# Side-chain substitutions in a minibinder against a thioredoxin family protein

A tryptophan projecting from a helix marks the binding site on the target, a thioredoxin family protein from the TACK group. All structures and effects on binding described here are computational judgments rather than measurements.

Target sequence: MKAKKLIIVSADWDPLHKKLVKVAQKISAEYNLEIEELKEDWIFLTKYGEKDELGGADIPQIFLELKNGKIIHIMTKMPISEQGKIDEEKAIKILKEKIESILREKT

Starting binder, 81 residues: GLTIDEVIEVIREEVRAGTKLEVILIVVYTKEQAKEIHRLIKSDPEIRNAPILFWPPREGQGGPKKSKNPNVKIIRVQEPQ

Predicted complex (target, then binder):
């Protein structure tokens, strides 16, 4: 089963927003995926988002939409390097591994 | 911001009024606030199925302010002492 798009739930005021979009653009180009940004879409986040044990959800979150319409969460926020900075390279690695794992399971 | 009791009362008012809210987004400052609100909601049969989403505690400023979606209500909890 093939993937169709990346969905990002974020907000313009969130400091991770631009960095996650940048990473998603690289992943989109590599896997030929569309990108959809949902700004402050709390309803989508409630329905599909990763939640903690109390039902709290953080942003940004990124999801993979499959051609059959299934929506799968693939990452929340971004990894931090040993220097305490946002690690975009590690984010790319995590996303690629997760996407490839999902696509293998659907074959 | 609202005290925990005031948050609970707002949720009751929304449920009793039969509003068609899809999400009540509760902005907390601490994990303890979220735990107590969660406990109170789940212990009250009138509101335990209300569509609650917590905005988790964060250091610094930010977070949701107002929703342009009329089906989303944002409630901010009072900053603790």

This tryptophan, target Trp42, initially meets binder Val23, Leu25, Leu53, Trp55, Pro64 and Val72. Nearby, binder Phe54 pairs its backbone with target Ala57, in a loop that also presents Leu54 and several acidic side chains. Each design is made from, and compared with, the best so far, called the incumbent.

## 1. Trp55Ser, Arg58Glu, Gly63Leu

If the binder takes on Trp55Ser, Arg58Glu and Gly63Leu, its engagement is predicted to be greatly impaired. Serine gives up the tryptophan's packing against target Trp13, Trp42 and Ile59, and the charge reversal removes salt bridges to target Asp14 and Asp58. Binder Leu63 reaches both target tryptophans, apparently without compensating.

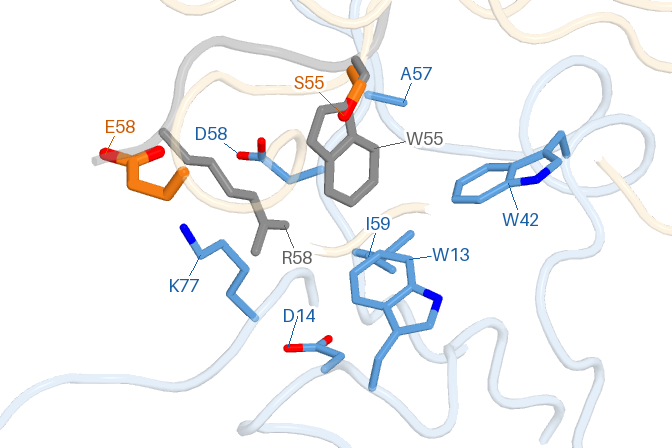
Trp55Ser and Arg58Glu near target Trp13, Trp42 and Asp58, with old side chains gray, new ones orange and target residues blue. Throughout, dashed lines are the polar contacts of just the one model drawn; the text follows the consensus of the predictions, so the two can differ.

## 2. Glu22Leu, Leu53Arg, Asn69Val

The Glu22Leu, Leu53Arg, Asn69Val variant seems, by prediction, to bind far less strongly than the incumbent. It cannot be placed reliably on the target, so its contacts are unknown. Binder Leu53 originally rests against target Trp42 and Ala57, and a charge on that nonpolar surface is one plausible cause.

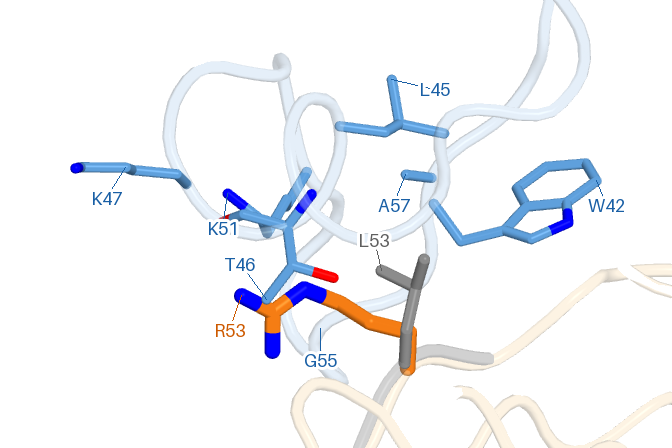
Leu53Arg, laid onto the incumbent's pose, near target Trp42, Leu45 and Ala57.

## 3. Leu25Val, Arg58Thr, Val72Arg

Modelled binding after Leu25Val, Arg58Thr and Val72Arg is much worse than the incumbent's. Again, no dependable arrangement emerges. The substitutions shorten a side chain touching target Trp42, remove a salt-bridging arginine, and put a long charged group where valine meets target Trp42 and Ile43. Any of these could contribute.

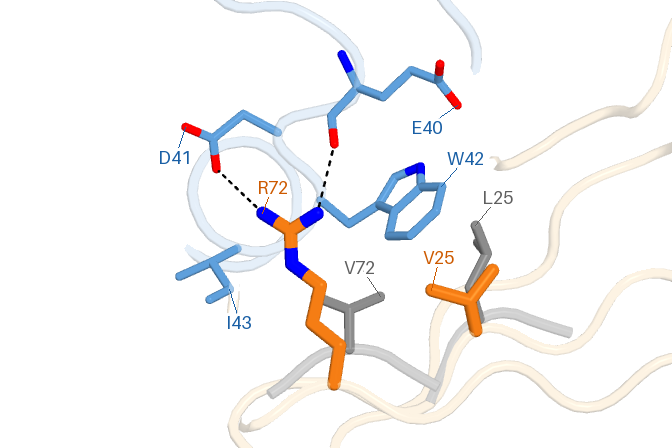
Val72Arg and Leu25Val near target Trp42 and Ile43.

## 4. Lys31Arg, Pro56Ile

The affinity prediction for Lys31Arg with Pro56Ile is an improvement, and both are carried forward. Whereas the lysine only grazes target Leu54, arginine lies against it and forms salt bridges with target Asp52 and Glu53. Isoleucine loses the proline's contacts with target Ala57 and Asp58. Arginine's broad charged head is the likelier source of the gain, although neither substitution is tested alone.

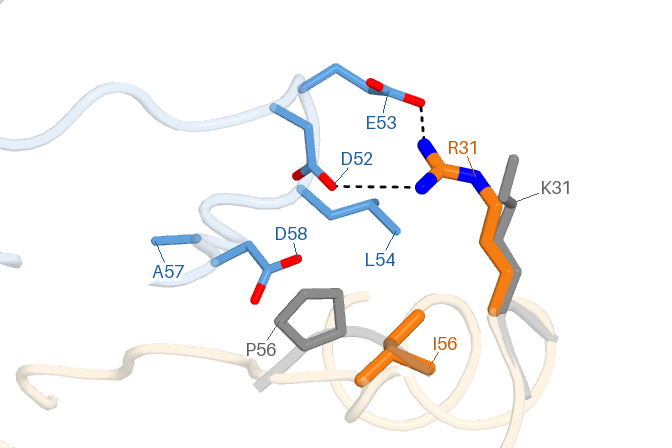
Lys31Arg and Pro56Ile near target Asp52, Glu53, Leu54 and Asp58.

## 5. Lys35Tyr, Arg58Val

The Lys35Tyr, Arg58Val variant's computed affinity is lower than the incumbent's. Tyrosine stays against target Leu54 and adds a hydrogen bond to target Glu53. Valine, however, cannot keep the salt bridges to target Asp14 and Asp58, and binder Phe54 loses its backbone bond to target Ala57. These losses may outweigh the added bond.

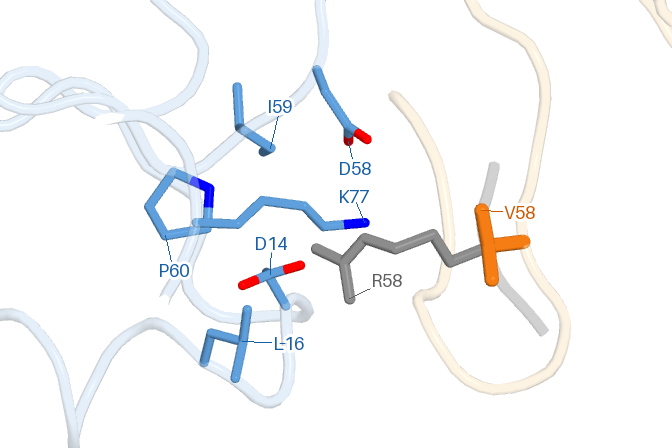
Arg58Val near target Asp14, Asp58 and Lys77.

## 6. His38Arg, Gln61Tyr

Once His38Arg and Gln61Tyr are introduced, the binder is expected to hold the target more loosely. Position 38 touches target Leu54 either way. Tyrosine exchanges the glutamine's hydrogen bonds to target Asp14, Asp58 and the Ile59 backbone for contact with target Pro15, probably a poor trade in this polar region.

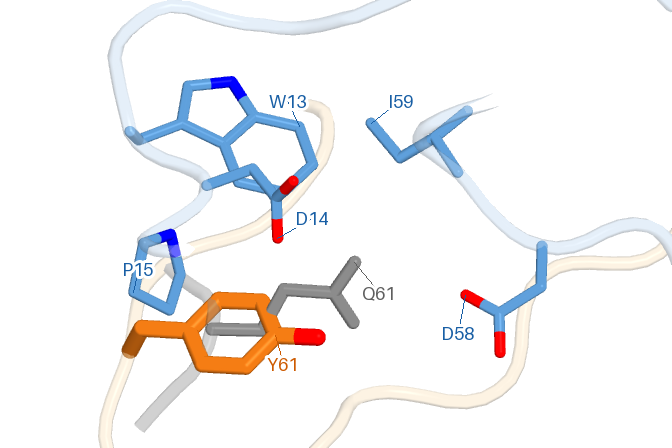
Gln61Tyr near target Asp14, Pro15 and Asp58.

## 7. Glu22Ala, Leu25Pro, Arg31Val

If the binder acquires Glu22Ala, Leu25Pro and Arg31Val, its predicted engagement falls sharply. Alanine and proline still touch target Ile43 and Trp42, respectively, but valine loses the arginine's hold on target Asp52, Glu53 and Leu54. Proline, lacking a backbone amide hydrogen, may also unsettle the binder's first strand.

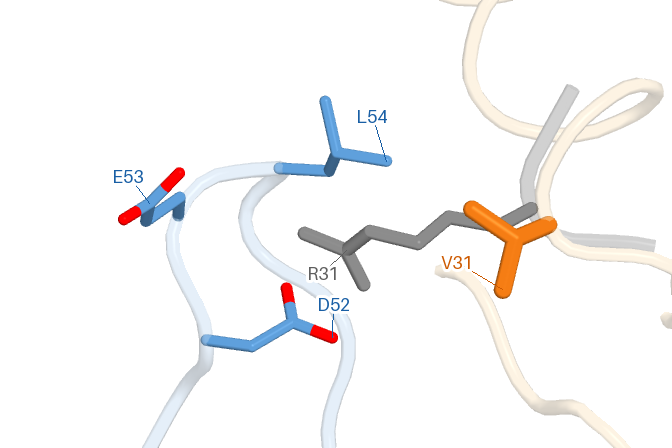
Arg31Val near target Asp52, Glu53 and Leu54.

## 8. Trp55Phe, Ile56Glu, Gln61Arg

The Trp55Phe, Ile56Glu, Gln61Arg variant is predicted to bind more strongly, and it becomes the incumbent. Phenylalanine keeps contact with target Trp13 and Trp42, trading a hydrogen bond to target Asp58 for packing against Ile59. Binder position 56 remains without a stable partner, and Arg61 loses the glutamine's hydrogen bonds. A better fit of the smaller ring is plausible, but the contacts do not fully explain the gain.

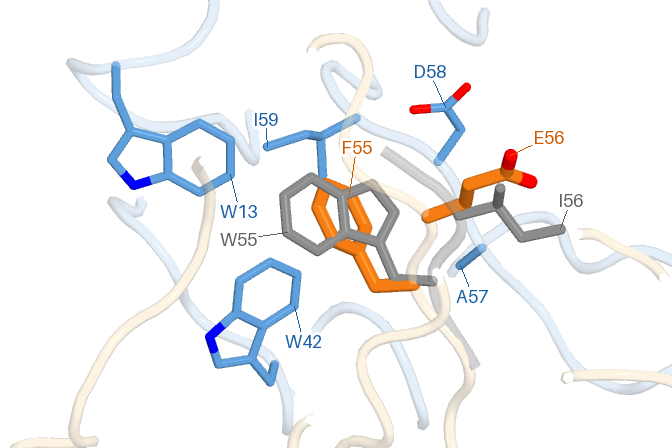
Trp55Phe and Ile56Glu near target Trp13, Trp42 and Ile59.

## 9. Leu25Lys, Lys35Ile, Leu53His

Computed binding after Leu25Lys, Lys35Ile and Leu53His is far worse than the incumbent's. Histidine leaves the leucine's partners, target Trp42, Leu45 and Lys51, for Thr46 and the Gly55 backbone. Binder Phe54 loses its backbone bonds to target Gly55 and Ala57, suggesting a disturbed strand pairing. Meanwhile, lysine brings a charge beside target Trp42, and isoleucine scarcely reaches target Leu54.

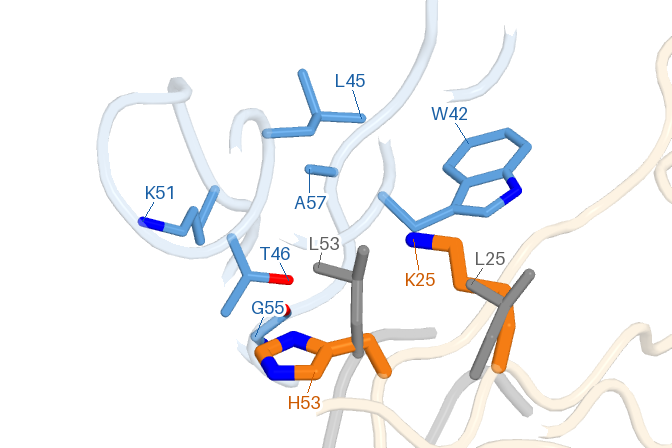
Leu53His and Leu25Lys near target Trp42, Thr46 and Gly55.

## 10. Val23Ser, Leu25Tyr, Arg58Thr

For Val23Ser, Leu25Tyr and Arg58Thr, predicted affinity shows little departure from the incumbent, which is retained. Serine hydrogen bonds to target Thr46 and the Trp42 backbone, while tyrosine reaches target Leu45 and bonds to the Ala57 backbone. These gains may offset the withdrawal of binder Leu53 and Phe55 from target Trp42. Binder Arg58 is now notable only for lying near the like-charged target Lys77, so replacing it may cost little.

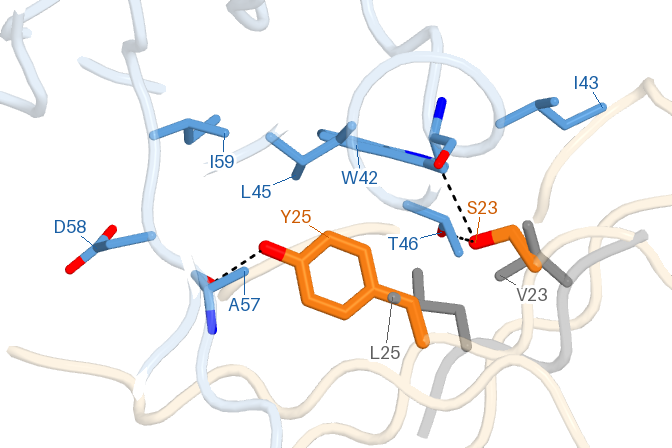
Val23Ser and Leu25Tyr near target Trp42, Thr46 and Ala57.

## 11. Phe55Asn, Arg58Thr

The Phe55Asn, Arg58Thr variant's modelled affinity is much lower than the incumbent's. Asparagine touches target Trp42 and bonds to the Ala57 backbone, but loses target Trp13 and Ile59. Because Arg58Thr also occurs in the roughly neutral design 10, the missing aromatic ring is the likelier cause.

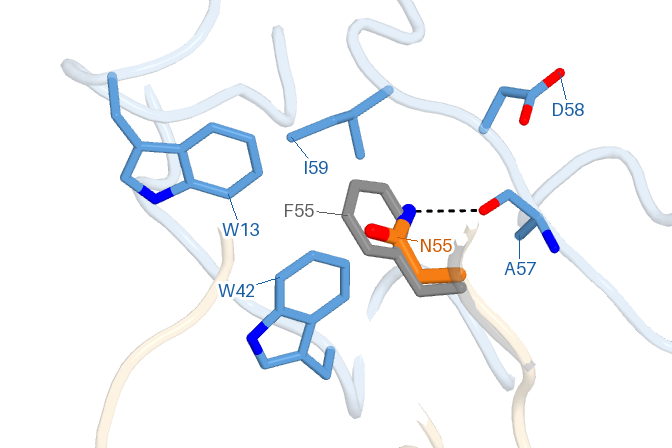
Phe55Asn near target Trp13, Trp42, Ala57 and Ile59.

## 12. Arg31Ser, Leu53Ile

With Arg31Ser and Leu53Ile in place, the binder is predicted to bind more loosely. Serine forfeits the salt bridges to target Asp52 and Glu53 and the contact with Leu54. Isoleucine, branched closer to the backbone, keeps target Leu45 but shifts from Trp42 and Lys51 to Thr46 and Ala57. Either change could account for the decline.

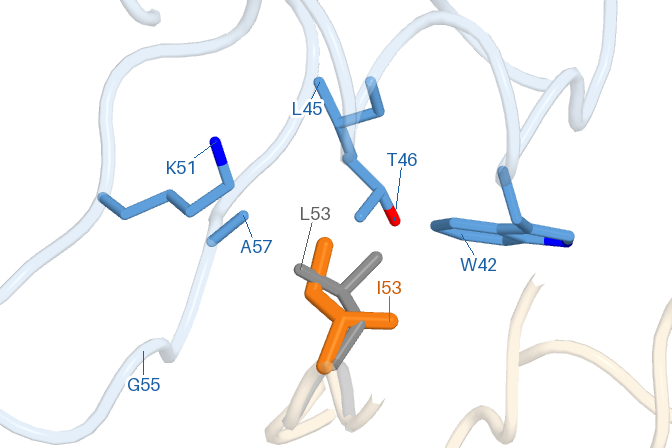
Leu53Ile near target Trp42, Leu45 and Thr46.

## 13. Glu22Asp, Leu25Phe

If the binder takes on Glu22Asp and Leu25Phe, engagement is expected to suffer severely. The two positions keep their respective partners, target Ile43 and Trp42, yet binder Leu53 and Phe55 both lose that tryptophan. The larger ring may crowd them, but design 10 tolerates similar losses, so this explanation is incomplete.

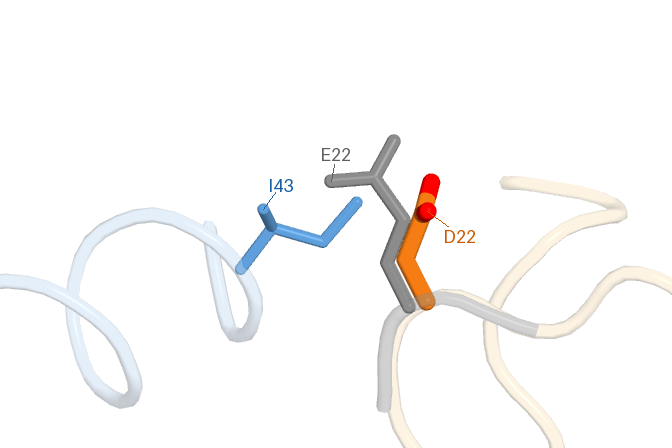
Glu22Asp beside target Ile43.

## 14. Phe55Trp, Gly63Tyr

The Phe55Trp, Gly63Tyr variant appears, as modelled, to bind less strongly than the incumbent. Tryptophan retains target Trp13, Trp42 and Ile59 and adds Asp58, while tyrosine, like glycine, only brushes target Trp13. The contacts offer no clear cause, although the result agrees with the preference for phenylalanine suggested by design 8.

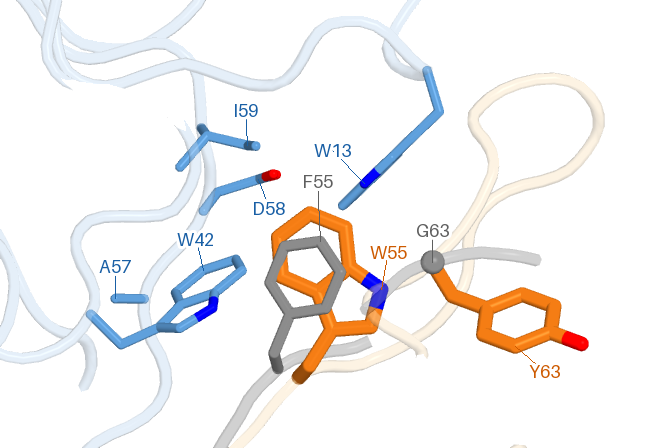
Phe55Trp and Gly63Tyr near target Trp13, Trp42 and Asp58.

## 15. His38Met, Leu53Phe

Predicted binding after His38Met and Leu53Phe is far poorer than the incumbent's. Methionine largely loses target Leu54. Phenylalanine spreads onto target Thr46 and Gly55 through Ala57 but leaves Trp42, and binder Phe54 loses its backbone bond to target Gly55. Binder Val23 and Val72 also shed contacts, suggesting that the ring wedges the surfaces apart.

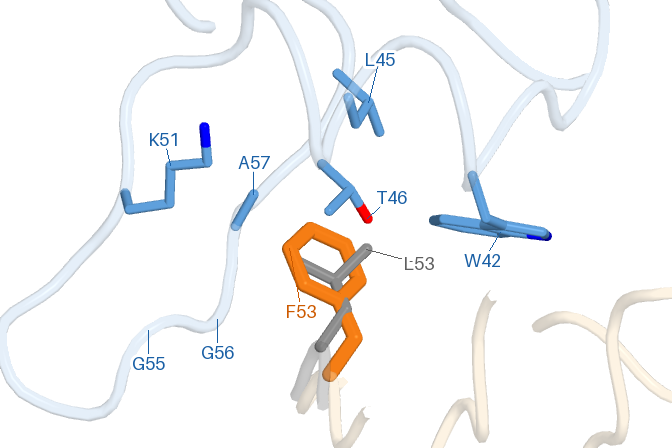
Leu53Phe near target Trp42, Leu45, Gly55 and Ala57.

## 16. Phe55Ser, Arg58Met, Pro64Asn

The affinity prediction for Phe55Ser, Arg58Met and Pro64Asn is a steep decline from the incumbent. Serine abandons target Trp13, Trp42 and Ile59, and methionine finds no lasting partner. Asparagine gains a backbone hydrogen bond with target Trp13 but loses the proline's contact with Trp42. Reduced nonpolar cover over the target tryptophans is a likely explanation.

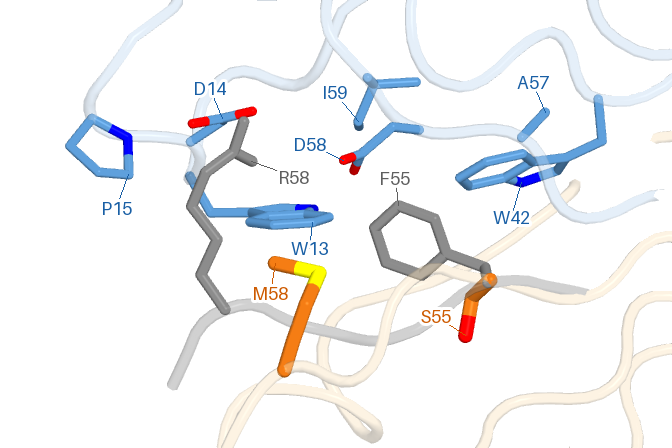
Phe55Ser and Arg58Met near target Trp13, Trp42 and Ile59.

## The final design and what the target favors

The best overall is design 8, predicted to bind far better than the start. Relative to the starting binder, it carries Lys31Arg, Trp55Phe, Pro56Glu and Gln61Arg.

Final sequence: GLTIDEVIEVIREEVRAGTKLEVILIVVYTREQAKEIHRLIKSDPEIRNAPILFFEPREGRGGPKKSKNPNVKIIRVQEPQ

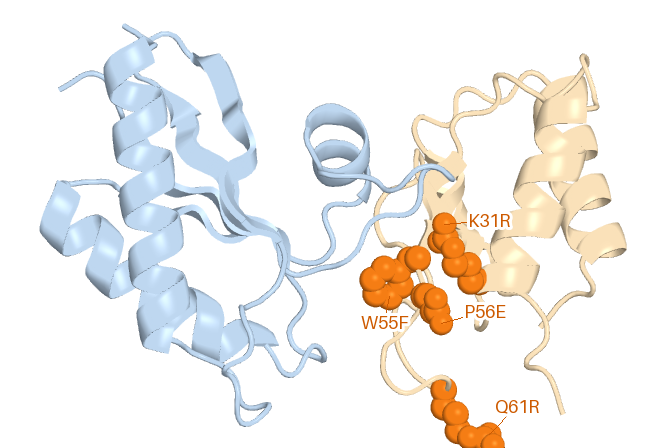
The final complex, with the target pale blue, the binder pale orange and side chains differing from the start as orange spheres.

Because every design combines substitutions, preferences at single positions are inferences. The predictions favor a closely fitted nonpolar surface around target Trp42, built from binder Val23, Leu25, Leu53, Phe55, Pro64 and Val72. Position 55 appears to need an aromatic ring, preferably phenylalanine, spanning target Trp13, Trp42 and Ile59. Position 53 does best with leucine, next to the backbone bonds from binder Phe54 to target Gly55 and Ala57. Polar groups can be tolerated where they find hydrogen bonds, as binder Ser23 and Tyr25 do together.

Along the target's acidic loop, the predictions favor binder Arg31 bridging target Asp52 and Glu53, with binder Lys35 and His38 against target Leu54. Binder positions 56 and 61 make no stable contact in the final design, and Arg58 seems less important there than in earlier incumbents.

The predictions argue against small polar residues at binder position 55, short side chains at 31, and positive charges at 25, 53 or 72. They also discourage added bulk that gains contacts of its own while displacing neighbors from target Trp42 or breaking the backbone pairing.